Designing a minibinder against serine acetyltransferase

The target was serine acetyltransferase, an enzyme of cysteine biosynthesis, and the starting design was a helical minibinder of 91 residues.

Target sequence: MDEPCDIGEGTRIWHFCHVSAGARIGRDCVLGQNVFVAGTAVIGDGVRIQNNVSVYDGALVEDDVFLGPSAVLTNVVNPRAQIDRRAFLDRTRIRRGATVGANATIVCGVTIGRHAFIGAGAVVTRDVPDYALVTGVPARRTGWMSRHGHKLVASRDGLMRCPESGYRYERRGDIVRCLDLDEDAPLPAPRAPLPAPRAAAARHYRDLPPAEGDEG

Starting design: SNNERVMAQLMALKNQLVFVKVSLAKQVEEGNVDHDGVLEALKEIQEEVERILRENPDLKPHVREMGEAILQFIRVVQSQVRARRAIDEAQ

The binder lay against the target's loops, mainly through helix 1. Early in that helix, Met7, Lys14 and Asn15 met a polar patch of the target made of Asn34, Asn52, Tyr56 and Ser70. Further along, binder Val18, Phe19, Val22, Leu24, Ala25 and Val28 covered target Val72, Val76, Val107, Val123, Val137 and Pro138, while binder Lys21 and Glu29 supplied hydrogen bonds. From helix 3, His62, Met66 and Phe73 reached target Phe16, Asn52, Ser70 and Asn103.

Every structure, and every judgment of stronger, weaker or unchanged binding, came from computation rather than measurement. Each design put one binder mutation into the baseline, the best design up to that point.

1. The first mutation was Lys21 to Ser, in helix 1. The lysine had hydrogen-bonded to the target's Asn103 backbone and Thr105, and rested on its Val123. The resulting design was predicted to bind about as tightly as the baseline, which stayed in place. Serine only grazed target Val123 and Val137, while binder Gln80 gained contact with Val137. The lysine's bonds may have been worth little, or their loss may have been offset.

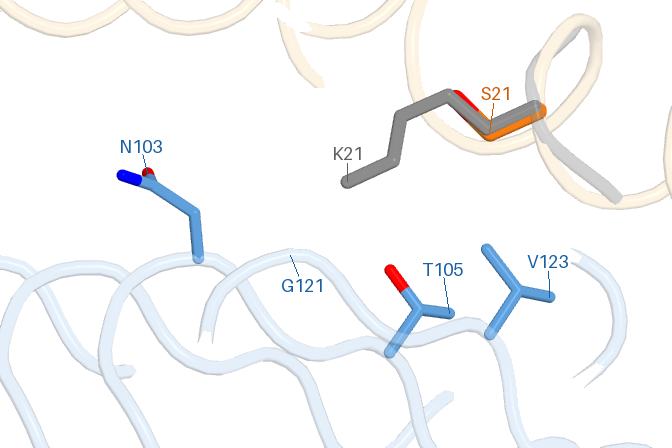
Lys21 to Ser, with the old side chain gray, the new one orange, and target Asn103, Thr105, Gly121 and Val123 blue. Dashes in these pictures mark polar contacts in a single prediction; the description keeps to bonds found in a majority of the models.

2. Lys21 to Phe put an aromatic ring in place of the same lysine, beside target Asn103, Thr105 and Val123. The mutation was expected to weaken binding greatly and was dropped. No reliable bound structure emerged. Since serine had been tolerated, the rigid, nonpolar ring was a likelier cause than the missing charge.

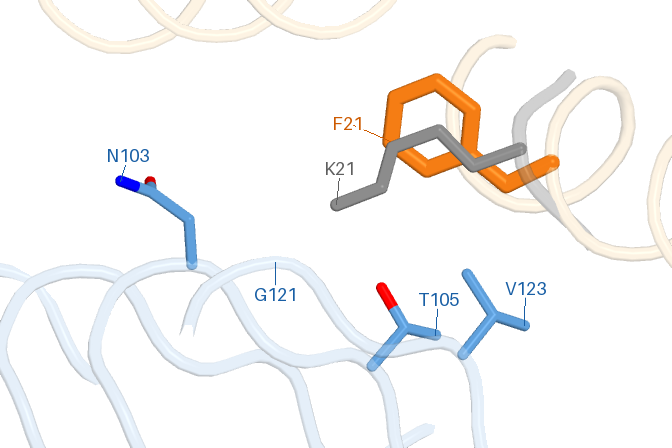
Lys21 to Phe, near target Asn103, Thr105, Gly121 and Val123.

3. Lys26 to Tyr altered a helix 1 residue with no consistent target contact. It seemed to help predicted binding, and this design became the baseline. Tyrosine lay against target Thr125, and binder Phe19 gained contact with target Pro79. The ring plausibly extended the buried surface at the interface's edge.

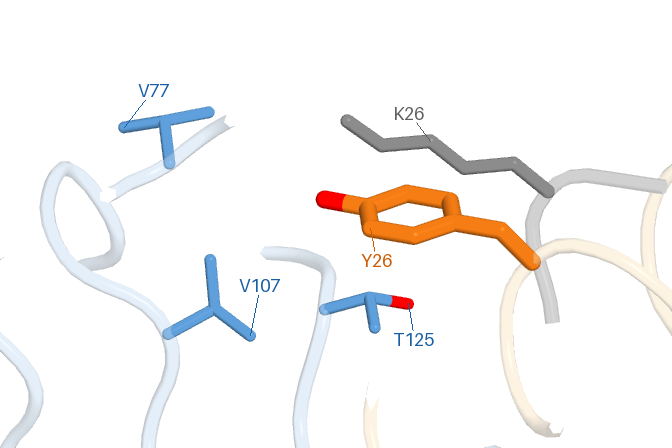
Lys26 to Tyr, near target Val77, Val107 and Thr125.

4. His62 to Gln replaced the helix 3 ring that leaned on target Phe16. Against the baseline, computed binding was weaker, so histidine stayed. Glutamine still touched Phe16, but binder Phe19 lost target Pro79. A flat ring may suit an aromatic neighbor better than a flexible amide does.

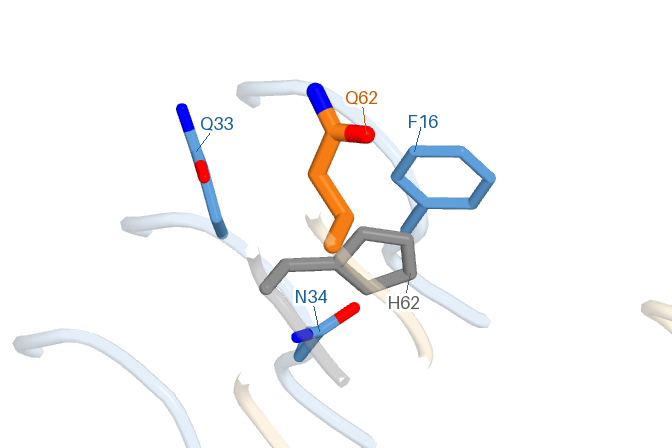
His62 to Gln, near target Phe16, Gln33 and Asn34.

5. Val22 to Phe enlarged a helix 1 side chain that sat against target Val107. The resulting design was modelled as a far looser binder and was discarded. It could not be placed on the target with confidence, perhaps because a space that fitted valine had no room for a ring.

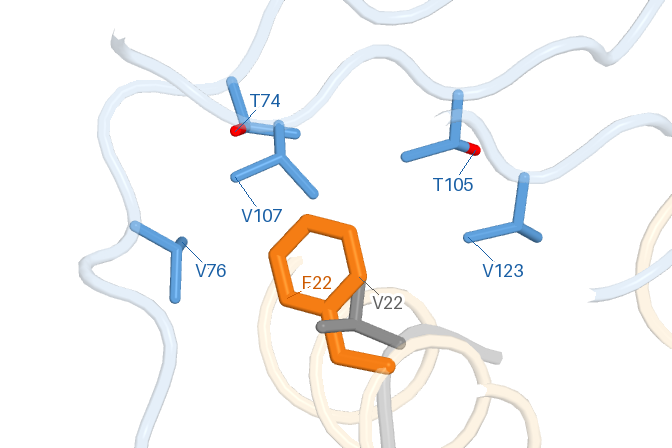
Val22 to Phe, near target Val76, Val107 and Val123.

6. Val18 to Phe made the same exchange one turn earlier, where valine touched target Val72. It was expected to weaken binding sharply, and valine was retained. The ring reached target Val72, Thr74 and Val76, and binder Phe19 also met Val76. These added contacts did not explain the loss, although the bulk may have disturbed how the helix sat.

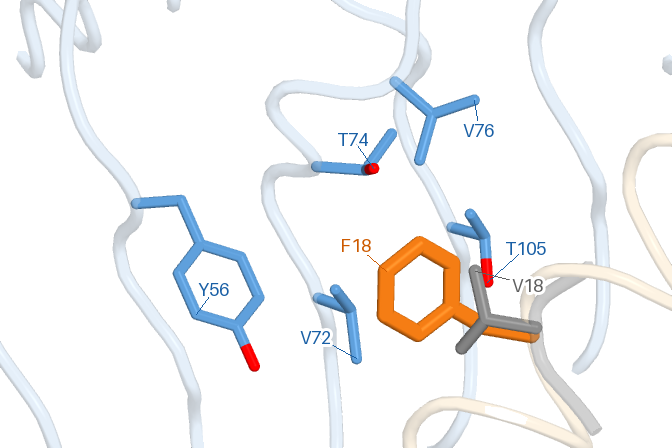
Val18 to Phe, near target Val72, Thr74 and Val76.

7. Glu29 to Ala trimmed a side chain late in helix 1 that had hydrogen-bonded to target Thr125 and touched target Pro138. It seemed to hurt predicted binding badly and was rejected. No dependable complex was obtained. Alanine presumably lacked both the reach and the polar group needed there.

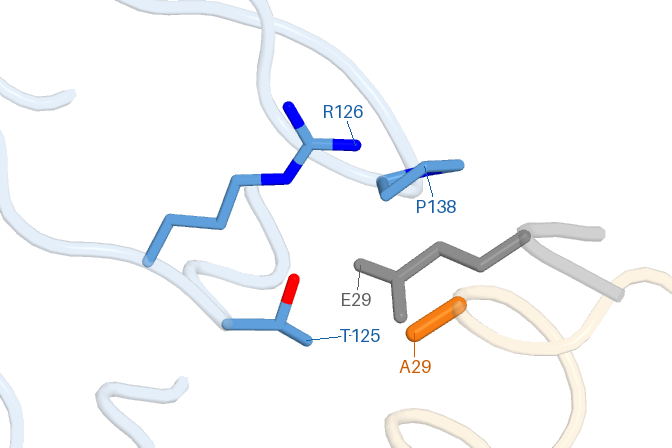
Glu29 to Ala, near target Thr125, Arg126 and Pro138.

8. Asn15 to Ile removed a helix 1 amide that hydrogen-bonded to target Tyr56. Compared with the baseline, computed binding was about equivalent, and asparagine stayed. Isoleucine rested against Tyr56, while binder Phe19 lost target Pro79. Nonpolar contact with the ring apparently made up for what was lost.

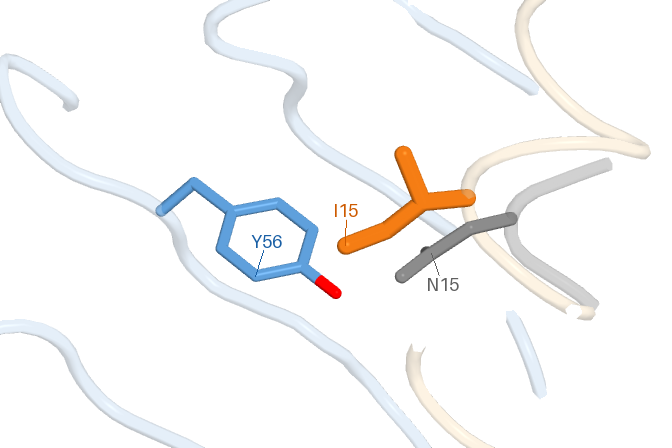
Asn15 to Ile, beside target Tyr56.

9. Glu29 to Val set a branched, nonpolar residue where glutamate had met target Thr125 and Pro138. This design was predicted to bind far more loosely and was set aside. Its placement was uncertain. Valine cannot hydrogen-bond through its side chain and is a modest helix former, and either could have mattered.

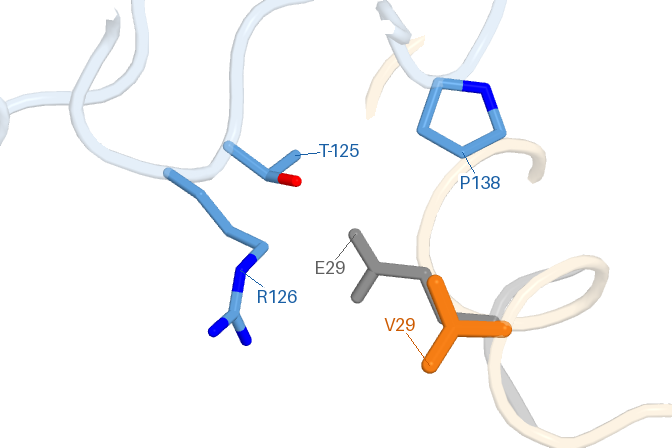
Glu29 to Val, laid onto the earlier design's pose, near target Thr125, Arg126 and Pro138.

10. Val22 to Glu brought a charge to the position facing target Val107. The mutation was expected to weaken binding severely and was not kept. No convincing bound arrangement appeared. Burying a carboxylate among nonpolar groups is costly, so this result and that of phenylalanine suggested a site both tight and hydrophobic.

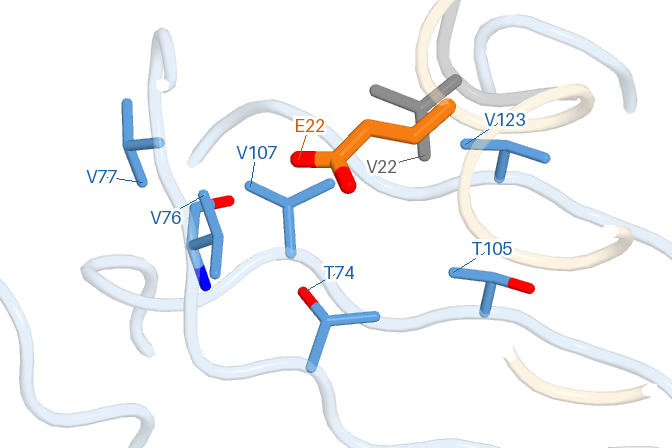
Val22 to Glu, near target Val76, Val107 and Val123.

11. Glu29 to Leu offered target Thr125 and Pro138 a nonpolar partner closer to glutamate's size. It seemed to hurt modelled binding greatly, and glutamate remained. Again there was no trustworthy complex. Because leucine and alanine both favor helices, the three substitutions pointed to the lost carboxylate as the likely common cause.

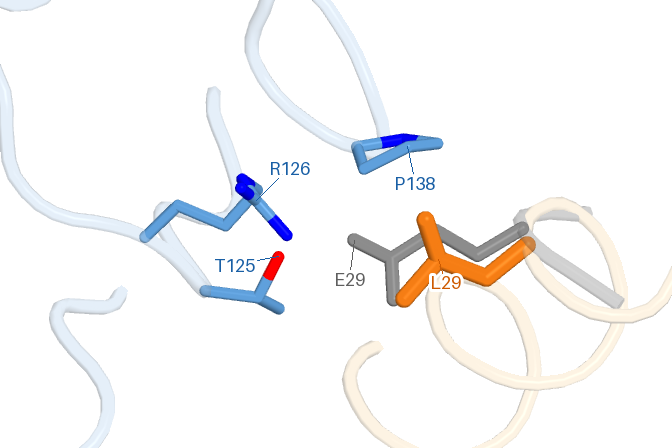
Glu29 to Leu, laid onto the earlier design's pose, near target Thr125, Arg126 and Pro138.

12. Lys14 to Arg preserved the charge of a helix 1 residue that hydrogen-bonded to the backbone of target Asn52. Against the baseline, predicted binding was stronger, and Arg14 was carried forward with Tyr26. Arginine hydrogen-bonded to target Ser54 and Tyr56 and lay on target Val72. Its broad guanidinium group could probably bridge partners that lysine's single amine could not.

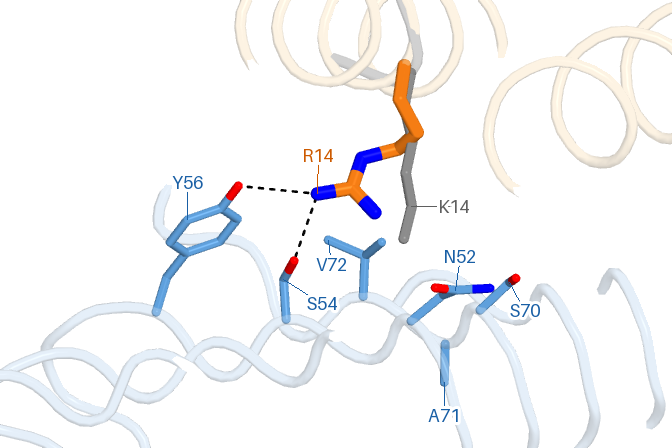
Lys14 to Arg, near target Asn52, Ser54, Tyr56 and Val72.

13. Lys21 to His replaced the lysine that bonded to target Asn103 and Thr105 and touched target Val123. The resulting design was computed to be a tighter binder and became the baseline. Histidine hydrogen-bonded to the target's Gly121 backbone and contacted its Val123 and Val137. Binder Gln80 also engaged Gly121 and Val137, and the backbone of binder His62 bonded to target Asn34. Meanwhile, binder Arg14 lost its bond to target Tyr56, and binder Phe73 left target Ser70. Histidine may have offered packing that serine lacked, in a ring smaller and more polar than phenylalanine's, although those two were tested on an earlier baseline.

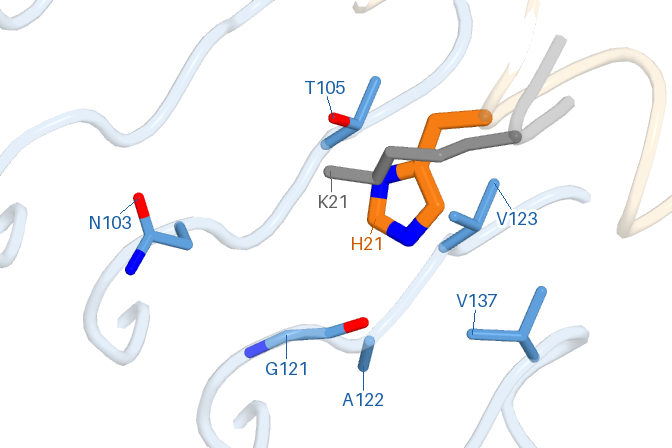
Lys21 to His, near target Asn103, Thr105, Gly121, Val123 and Val137.

14. Ala25 to Met lengthened a helix 1 side chain nestled among target Val123, Val137 and Pro138. It was expected to weaken binding greatly, so alanine stayed. The binder had no well-defined position on the target. Alanine's methyl group probably filled the available space already.

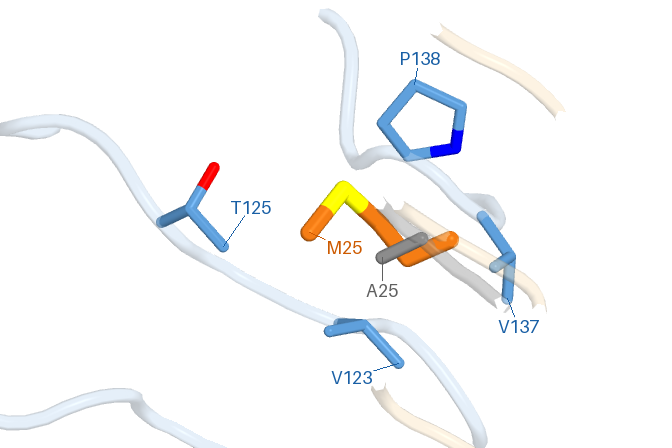
Ala25 to Met, near target Val123, Thr125, Val137 and Pro138.

15. Tyr26 to Lys restored the starting residue where tyrosine now touched target Asn78, Pro79 and Thr125. The reversal seemed roughly neutral for predicted binding, and the baseline kept Tyr26. Lysine found no lasting partner, and binder Glu30 lost its salt bridge to target Arg80. The contacts did not explain why this cost so little; tyrosine's earlier advantage may have depended on the surrounding sequence.

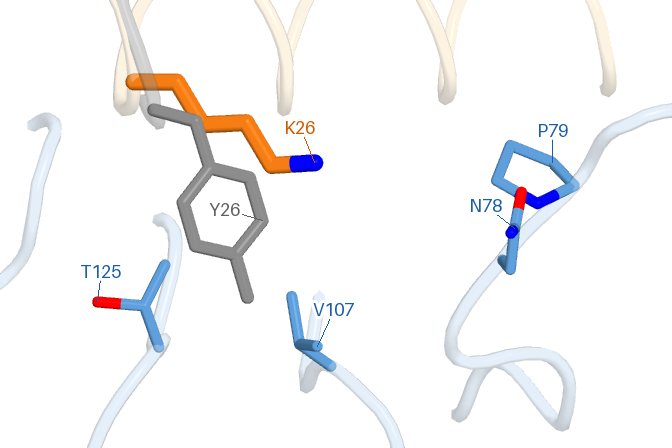
Tyr26 to Lys, near target Asn78, Pro79, Val107 and Thr125.

16. Phe73 to Arg exchanged a helix 3 ring resting on target Asn103 for a long, charged side chain. Relative to the baseline, modelled binding was stronger, and the mutation was adopted. Arginine kept that contact and hydrogen-bonded to target Thr105 and the backbones of target Ser70 and Asn103. Binder Arg14 regained its bond to target Tyr56 and lost one to the target's Asn52 backbone. This polar patch probably suited a hydrogen-bond donor better than a nonpolar ring.

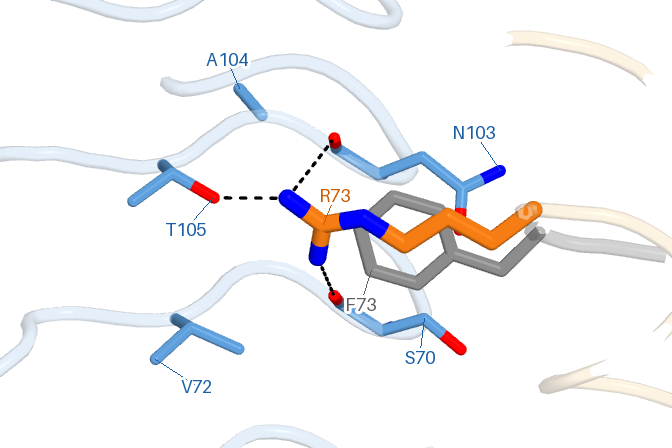
Phe73 to Arg, near target Ser70, Asn103 and Thr105.

17. Glu30 to Asp shortened the helix 1 acid that formed a salt bridge with target Arg80. The resulting design was predicted to bind about as tightly as the baseline, so Glu30 stayed. Aspartate only brushed Arg80, suggesting that the bridge contributed little.

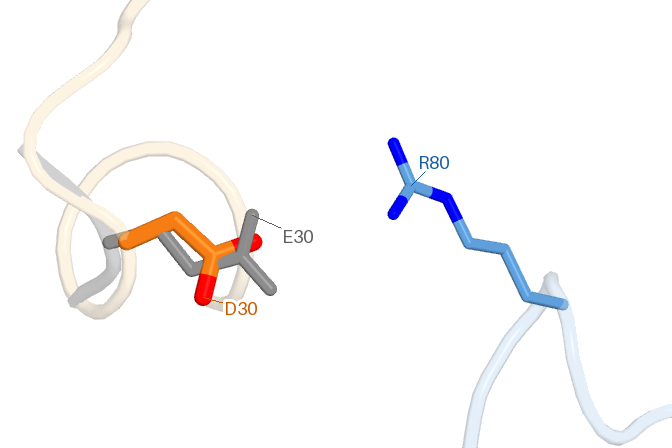
Glu30 to Asp, beside target Arg80.

The best design overall was design 16, which combined Lys14 to Arg, Lys21 to His, Lys26 to Tyr and Phe73 to Arg. Its predicted binding was far better than that of the starting design, and its interface was modelled with confidence.

Final design: SNNERVMAQLMALRNQLVFVHVSLAYQVEEGNVDHDGVLEALKEIQEEVERILRENPDLKPHVREMGEAILQRIRVVQSQVRARRAIDEAQ

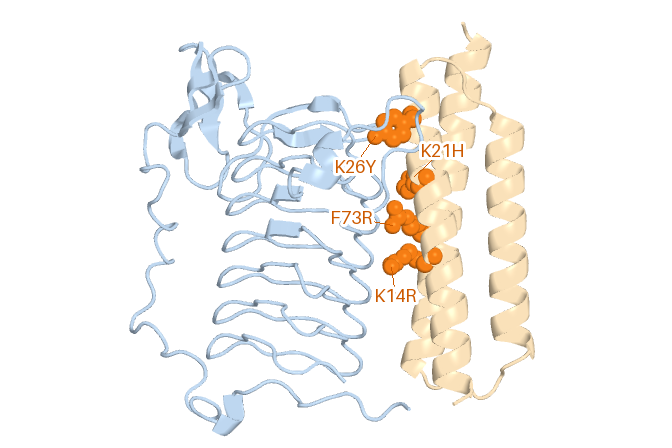
The final complex, with the target pale blue, the binder pale orange, and side chains that differ from the start as orange spheres.

Taken together, the predictions favored a closely fitting helix 1 with compact, nonpolar side chains at binder positions 18, 22 and 25, facing the target's valines and Pro138. They also favored glutamate at position 29, which hydrogen-bonded to target Thr125 early on and formed a salt bridge with target Arg126 in the final model.

Around that core, the predictions preferred side chains that could both pack and hydrogen-bond: binder Arg14 toward target Ser54 and Tyr56, His21 toward the target's Gly121 backbone, and Arg73 toward target Ser70, Asn103 and Thr105. Histidine was preferred over glutamine at binder position 62, beside target Phe16. Binder positions 15 and 30 tolerated the alternatives tried, and Tyr26 helped early but later appeared dispensable. The changes to avoid, each with a large predicted loss of binding, were added bulk at binder positions 18, 22 or 25, an acid at 22, phenylalanine at 21, and a nonpolar replacement for Glu29.